User: The target is a GGDEF domain-containing protein from Aeromicrobium: MSDQGTHVERLRDAARGGRSDAQGVAHEVGASAAQTGVPLHEVLDHVERAYRPDAPDFEVARAAALAWADASLVGLADISCDDPLTSLATVPYLRSRLAEIYRGAGSRGRRAADSHALVVVELPRAAHGNDIEQALRALDVAEVLRTVFVGDETVAQLSVRRFAALAARERADDLALDLLGVLLDRAFGAGAQPRLWVERLPASVDGVAQVLAGLGE

The starting minibinder has 66 residues: SSSPFERAQREDDVEALAEVVRKHKREYGDDEATQERNARFLASNFAGGDPAAEEEIVREVLRRVR

Modelled complex:
């Protein structure tokens, strides 16, 4: 396989031939990069350089990223506070954050549900998806959630296709939820119809484990 | 300065914000002051703490809403 400089030249040449040609070369470049240990962010930098000074074609960048992911084994460790690939918080970490919120609310004579909202995103079940495509979908949801919730909100993955943001209620108002819905529709398109809802927090911390377990299915 | 990839993403983001402001306006009959307040709230998510970037985003969002 060629070096990274050759990848940019191949992508630039293919871009002149149109999107379809560029997508094919991007697929090859992404797969080759994965096999030679080139990280994904460098692959995307190559696509950007190939299109400079124009904006890179998103579908071409997507093709490179998907090929990179398919060629890589993406293992996710569940023993840390966050996932090393997506940086999404783990369920144990989310549970710890919720326990803190219930203690704070209790000390002030308030309910956790009055101060915080658990916003849930559910992607449709893929009929025949591999682990790499599922990880790339998780990256897309993580980016959308972090775009809407830019502060200290905990953004977690609950299951293969369910994700959550734990936010103060004033940060999860109607505008934020509308923005989240619009961004999800743009990221996943007409064929993938993500569901979005606010999960009711239980009256006491004792109900948290059951709620999170039910969302994790 | 930003890369072309970041500029293309920003243009897409601005359109998403305009859609949200339009939707809220339709649902509640927002006046121009409310539209600007909503645009500013949403723009703060994309400005990275840069007041000049925030103002540019607000201006462009409101232009698209009209």
């Amino acid at each position: 396989m060629s070096d990274q400089g050759t990848h940019v030249e191949r992508l630039r040449d293919a871009a002149r031939g149109g999107r379809s040609d560029a997508q094919g070369v991007a697929h090859e470049v992404g797969a080759s990069a994965a096999q030679t240990g080139v990280p994904l962010h460098e692959v995307l930098d190559h696509v950007e350089r190939a299109y400079r000074p124009d904006a890179p074609d998103f579908e071409v960048a997507r093709a490179a990223a998907l090929a990179w992911a398919d060629a890589s084994l993406v293992g996710l460790a569940d023993i840390s506070c966050d996932d090393p690939l997506t940086s999404l918080a783990t369920v144990p970490y989310l549970r710890s954050r919720l326990a803190e919120i219930y203690r704070g609310a209790g000390s002030r004579g308030r309910r956790a549900a009055d101060s915080h909202a658990l916003v849930v995103v559910e992607l449709p079940r893929a009929a025949h998806g591999n682990d790499i495509e599922q990880a790339l979908r998780a990256l897309d949801v993580a980016e959308v959630l972090r775009t809407v919730f830019v502060g200290d909100e905990t953004v977690a993955q609950l299951s293969v296709r369910r994700f959550a943001a734990l936010a103060a209620r004033e940060r999860a108002d109607d505008l934020a939820l509308d923005l989240l819905g619009v961004l999800l529709d743009r990221a996943f398109g007409a064929g993938a119809q993500p569901r979005l809802w606010v999960e009711r927090l239980p009256a006491s911390v004792d109900g948290v484990a059951q709620v999170l377990a039910g969302l994790g299915e | 300065s930003s890369s072309p990839f970041e500029r293309a993403q920003r243009e897409d983001d601005v359109e998403a914000l305009a859609e949200v402001v339009r939707k809220h306006k339709r649902e509640y009959g927002d006046d121009e002051a409310t539209q600007e307040r909503n645009a500013r709230f949403l723009a703060s998510n994309f400005a990275g703490g840069d007041p000049a970037a925030e103002e540019e985003i607000v201006r462009e969002v409101l232009r698209r809403v009209r």

Where do they meet?

Reply: At a helical patch of the target, where L175, L179, V182 and L183 form a hydrophobic surface bordered by T147, D174, D178 and R186. The binder's helix 2 lays F41, L42 and F46 against it, while helix 1 contributes V20 and a salt bridge from K23 to target D178. All structures and binding effects here are predicted rather than measured.

User: Each trial is compared with the best design so far, the parent sequence. What do the binder swaps D12E and F46Q do?

Reply: The pair ranks lower. F46 rests against target T147 and L179, whereas D12 only grazes target R186. The variant has no reliable pose, but trading an aromatic ring for a polar amide seems costlier than lengthening a peripheral acid.

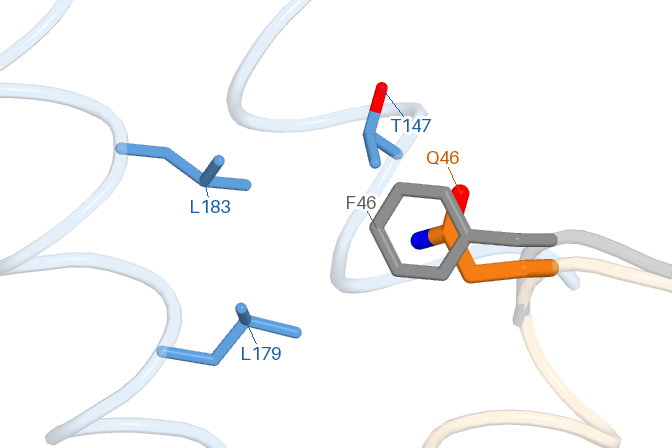
F46Q is overlaid on the parent's pose, with the old side chain gray, the new one orange, and target T147, L179 and L183 blue. Dashes in these pictures mark polar contacts in a single prediction; only those that persist from model to model count as bonds in the text.

User: What about S3Y with K23Y?

Reply: Predicted affinity falls. Binder S3 is a loop residue with no lasting target contact, while K23 pairs with target D178. Tyrosine cannot supply that positive charge, a plausible cause, though the variant's placement is uncertain and neither swap is tested alone.

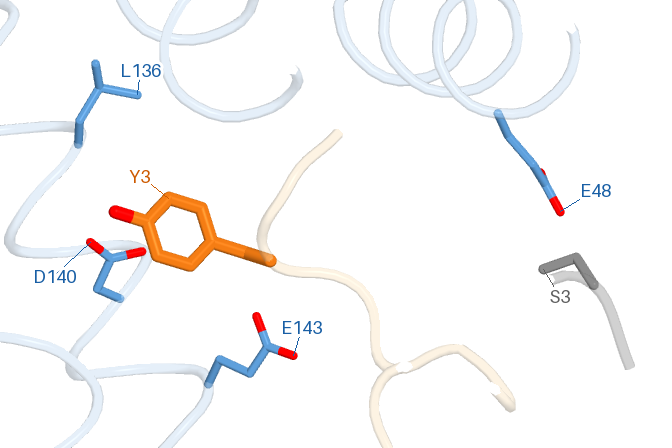
S3Y is laid onto the parent's pose with target E48, L136, D140 and E143.

User: And S3R with D12W?

Reply: This scores far below the parent sequence. Between them, the original residues offer only D12's light touch on target R186, and the variant cannot be placed with confidence. The contacts do not explain so large a loss.

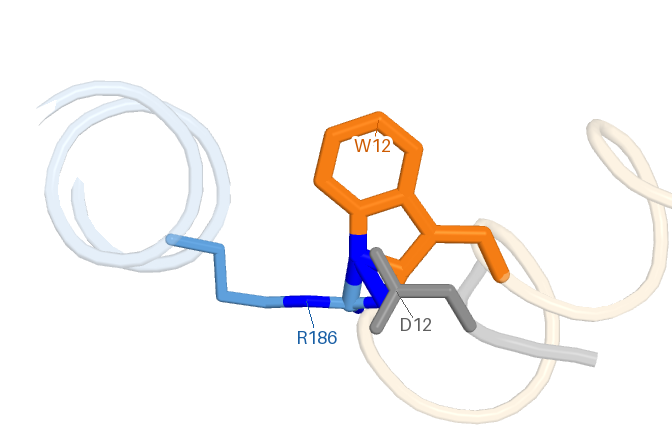
D12W is shown with target R186.

User: How does F41W fare alone?

Reply: It is expected to help, and W41 joins the parent sequence. On helix 2, phenylalanine meets target L175, while tryptophan reaches both L175 and A176. Its larger ring system probably buries more of this nonpolar surface. Binder D12 also gains a backbone hydrogen bond to target R186.

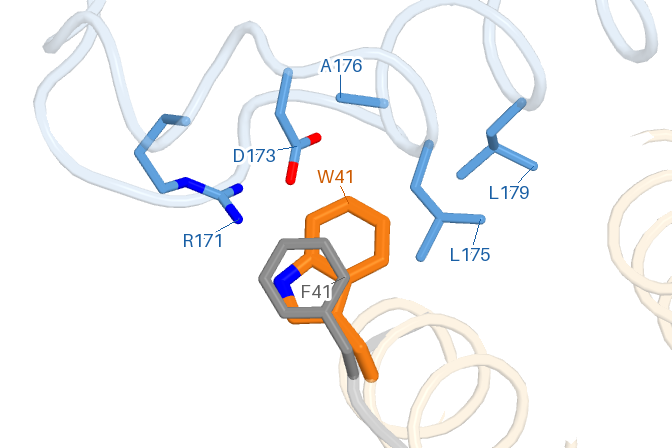
F41W appears with target R171, D173, L175, A176 and L179.

User: What happens next door with L42Y?

Reply: Predicted affinity falls sharply. Leucine sits against target L175 and L179, and tyrosine keeps both while adding V148 and A176. Binder H24 even gains a hydrogen bond to target D178, but W41 loses its contact with L175, and D12 its backbone bond to R186. The bulky, polar-tipped ring may be displacing good packing, so touching more residues need not mean fitting better.

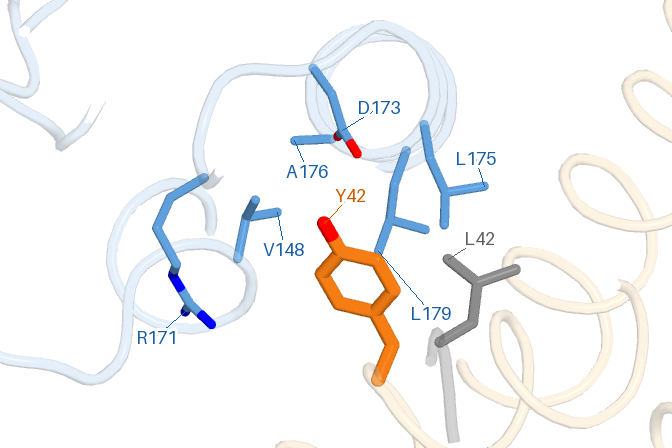
L42Y is drawn among target V148, R171, D173, L175, A176 and L179.

User: What comes of S2M with N45H?

Reply: The pair ranks higher, and both swaps are carried forward. Binder position 2, in a loop, makes no stable contact either way. On helix 2, N45 only brushes target T147, V148, V150 and L179, whereas histidine settles against V148. Its flat ring may suit this edge of the site, but the trial cannot divide the credit.

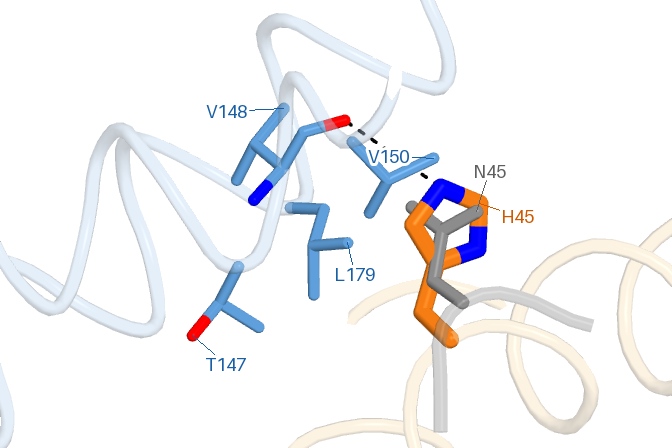
N45H is shown with target T147, V148, V150 and L179.

User: How about Q9V and E27Q?

Reply: They are expected to hurt considerably. Both lie on helix 1, where valine gives up Q9's faint contact with target R186, and Q27 removes a negative charge near target D178 and just reaches D174. Relieving repulsion sounds useful, yet despite some gains elsewhere, binder V20 loses target L179 and V182, and E19 also loses V182. The helix may sit differently, with either swap responsible.

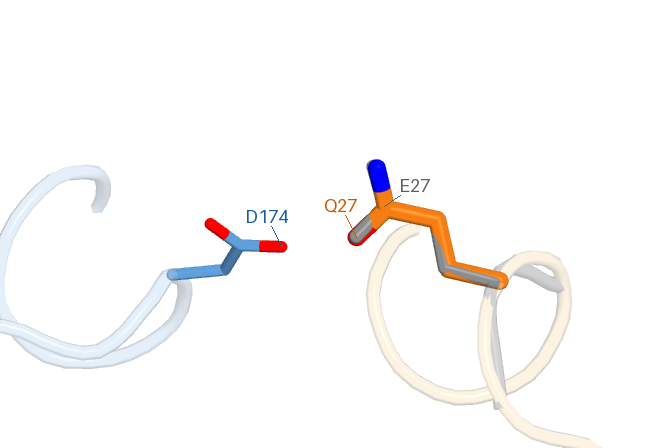
E27Q appears with target D174, the old binder laid onto the new pose.

User: What does N38R do?

Reply: It scores below the parent sequence. Either side chain at this helix 2 position touches target L175, and binder H24 gains contacts with target D174 and D178, including a hydrogen bond. A long, charged side chain may be awkward beside leucine, but the contacts give no clear reason for the drop.

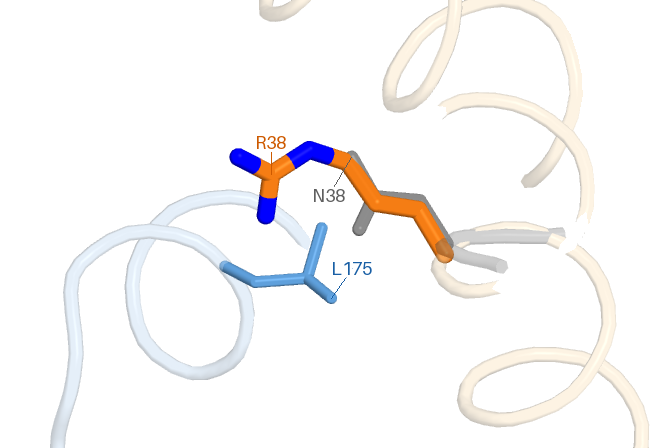
N38R is drawn with target L175.

User: And D12E with A47S?

Reply: The ranking hardly moves, so neither is kept. Glutamate skims target R186 just as aspartate does, and binder loop position 47 has no regular partner before or after. This tolerance of D12E points toward F46Q as the trouble in their earlier pairing.

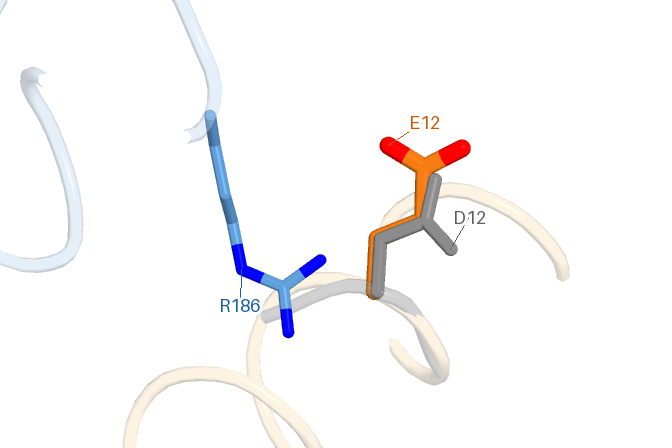
D12E is shown with target R186.

User: What if E36I comes with the reversal H45N?

Reply: Predicted affinity is about level, and the parent sequence stays. Position 36 on helix 2 does not engage the target in either form. Asparagine exchanges histidine's packing on target V148 for glancing contacts, which suggests that any advantage of H45 is modest, unless E36I offsets its loss.

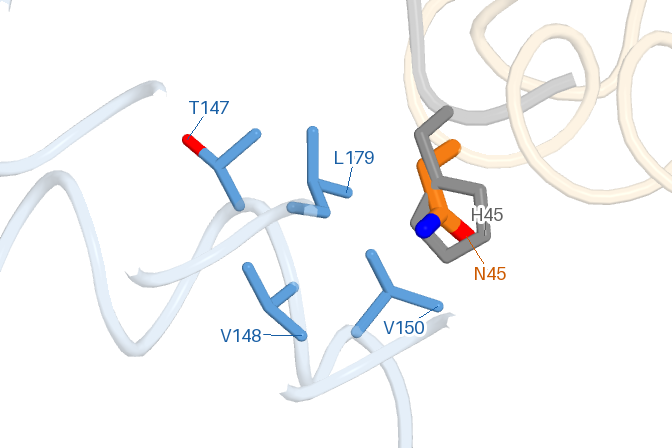
H45N appears with target T147, V148, V150 and L179.

User: How do E6R and W41F fare?

Reply: They rank far lower. E6, on helix 1, has no persistent target contact, while W41 covers target L175 and A176. No dependable pose emerges, but shrinking the ring is the likelier cause, since the opposite swap alone raises predicted affinity.

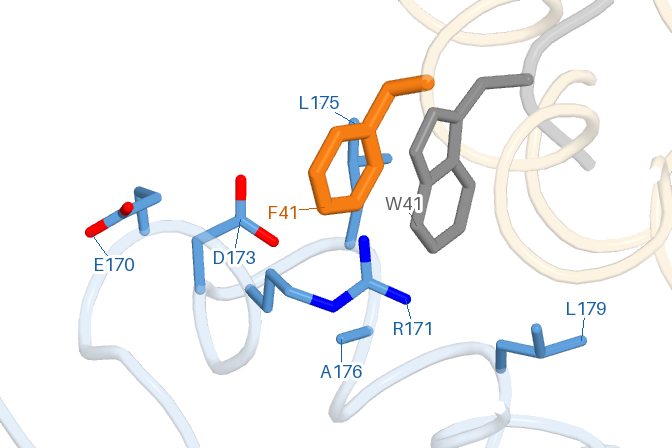
W41F is drawn with target E170, R171, D173, L175, A176 and L179.

User: What about Q9I with L42F?

Reply: Predicted affinity falls steeply. In the parent sequence, Q9 lightly touches target R186 and L42 nestles against L175 and L179; the variant's contacts are uncertain. Phenylalanine lacks tyrosine's hydroxyl, so the two losses together hint that ring bulk is the problem at 42. Q9I may contribute too.

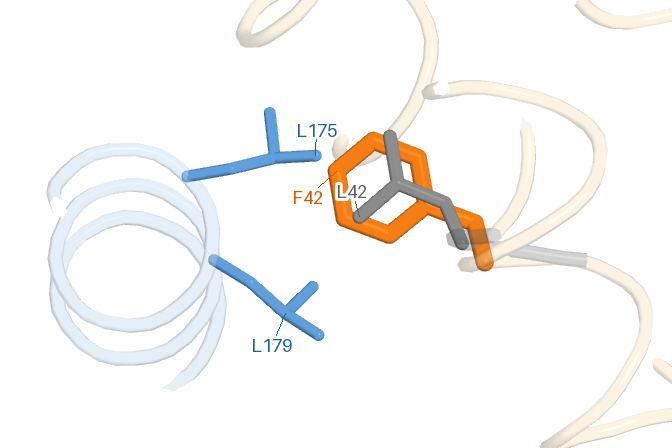
L42F is overlaid on the parent's pose with target L175 and L179.

User: And N38Y with H45N?

Reply: That combination scores far below the parent sequence. It alters the binder's contacts with target L175 and V148, respectively, and gives no trustworthy pose. Because H45N is tolerated alongside E36I, suspicion falls on tyrosine at 38, which, like arginine, may be too large there.

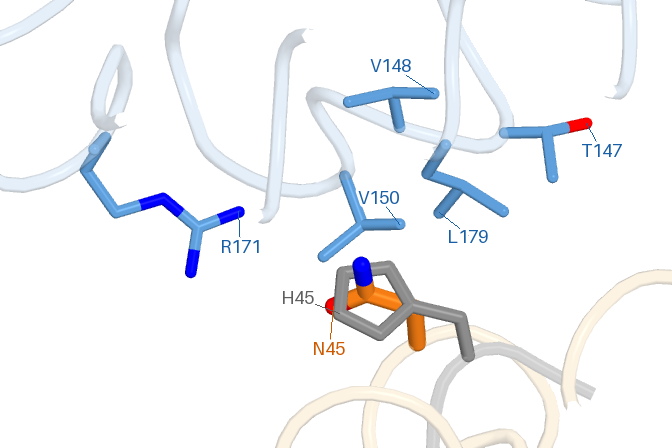
H45N is shown with target T147, V148, V150, R171 and L179.

User: What is the result of D12R with W41F?

Reply: The pair is expected to hurt badly. Binder R12 makes a backbone hydrogen bond to target R186, which D12's side chain only grazes, but F41 retains just L175 and loses A176. Reduced coverage by the smaller ring fits the other results at 41.

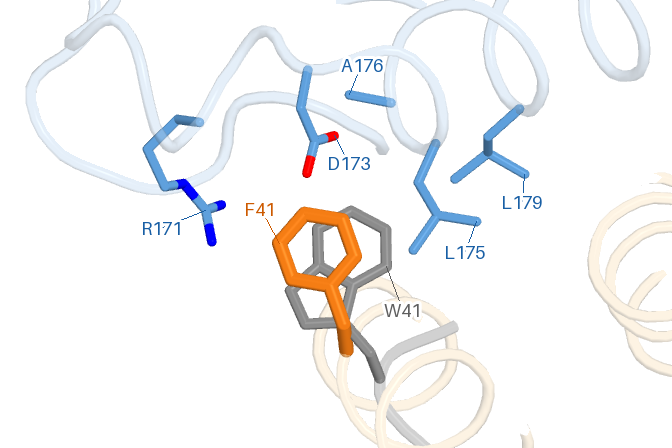
W41F appears with target R171, D173, L175, A176 and L179.

User: And D12R with E19R?

Reply: Predicted affinity rises, and both swaps enter the parent sequence. Neither arginine holds a steady contact, although D12 brushes target R186 and E19 lies against V182 beforehand. Instead, other helix 1 contacts shift: Q9 and D13 meet target R186, A16 meets V182, V20 leaves L179 and V182, and E27 is no longer near the like charge of D178. Replacing two acids with bases may reseat the helix or better suit the site's acidic residues, but neither swap is isolated.

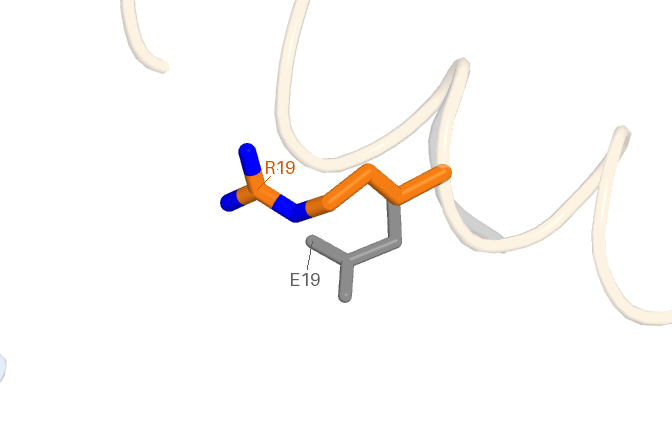
E19R is shown with the old binder laid onto the new pose and no target residue near enough to draw.

User: What do V20Y and N38W do?

Reply: They rank far lower. Binder V20 lies against target D178, and N38 against L175. Both compact residues become large aromatics, so crowding is a reasonable guess, though there is no reliable pose to show it.

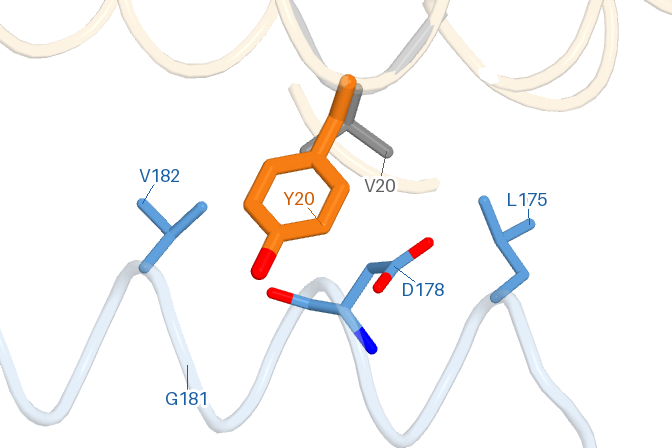
V20Y is laid onto the parent's pose with target L175, D178, G181 and V182.

User: How does K23R compare?

Reply: It scores about the same, and lysine stays. Arginine preserves the salt bridge to target D178 without lysine's packing against that residue. Taken with the trial containing K23Y, this suggests that positive charge matters more here than exact shape.

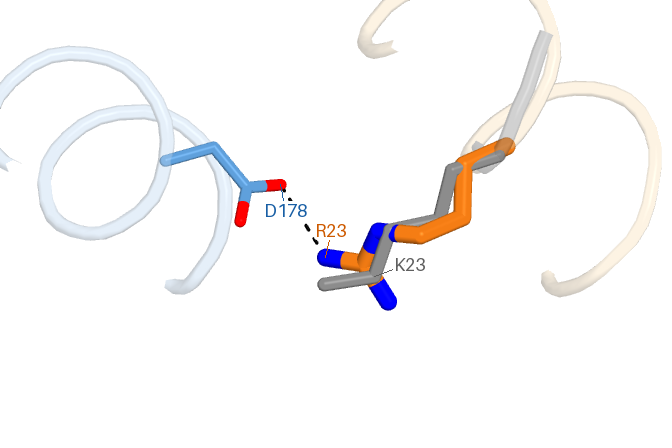
K23R is drawn with target D178.

User: What does F46Q do alone?

Reply: Predicted affinity falls a long way. In this parent sequence, F46 spans target L179, V182, L183 and R186, and with glutamine the binder has no well-defined placement. A flexible polar amide is probably a poor substitute for a ring covering so much hydrophobic surface.

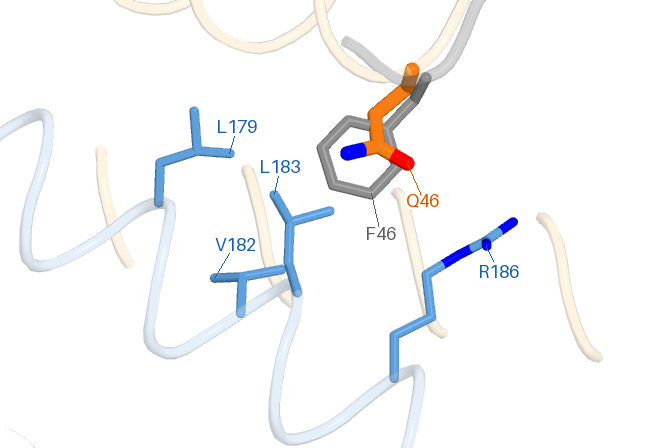
F46Q is overlaid on the parent's pose with target L179, V182, L183 and R186.

User: Which design ranks highest overall?

Reply: The one carrying S2M, D12R, E19R, F41W and N45H, which ranks far above the start and has a confidently predicted interface: SMSPFERAQRERDVEALARVVRKHKREYGDDEATQERNARWLASHFAGGDPAAEEEIVREVLRRVR

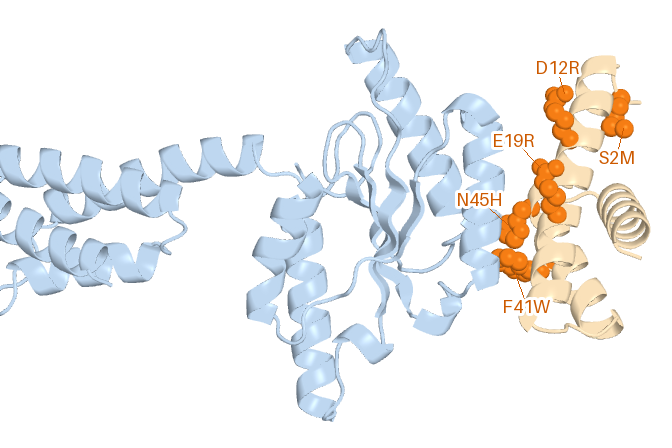
The final complex has the target in pale blue and the binder in pale orange, with side chains that differ from the start as orange spheres.

User: So what does this target want from a binder?

Reply: The predictions favor a closely fitted hydrophobic face on helix 2: tryptophan at 41 over target L175, A176 and L179, leucine at 42 against L175 and L179, and phenylalanine at 46 across L179, V182, L183 and R186. Beside these, a compact asparagine suits 38, while the case for histidine at 45 is weaker.

On helix 1, they favor a positive side chain at 23, lysine or arginine, facing target D178. The best design also has hydrogen bonds from binder H24 to target D178 and from Y28 to D174, a salt bridge from D13 to R186, and small nonpolar residues at 16 and 20. Arginines at 12 and 19 are favored as a pair, apparently indirectly.

The predictions argue against a smaller ring at 41, aromatics at 42, glutamine at 46 and large side chains at 38. Tyrosine at 20 or 23 and the swaps at 3, 9 and 27 also warrant caution, though that evidence comes only from paired changes.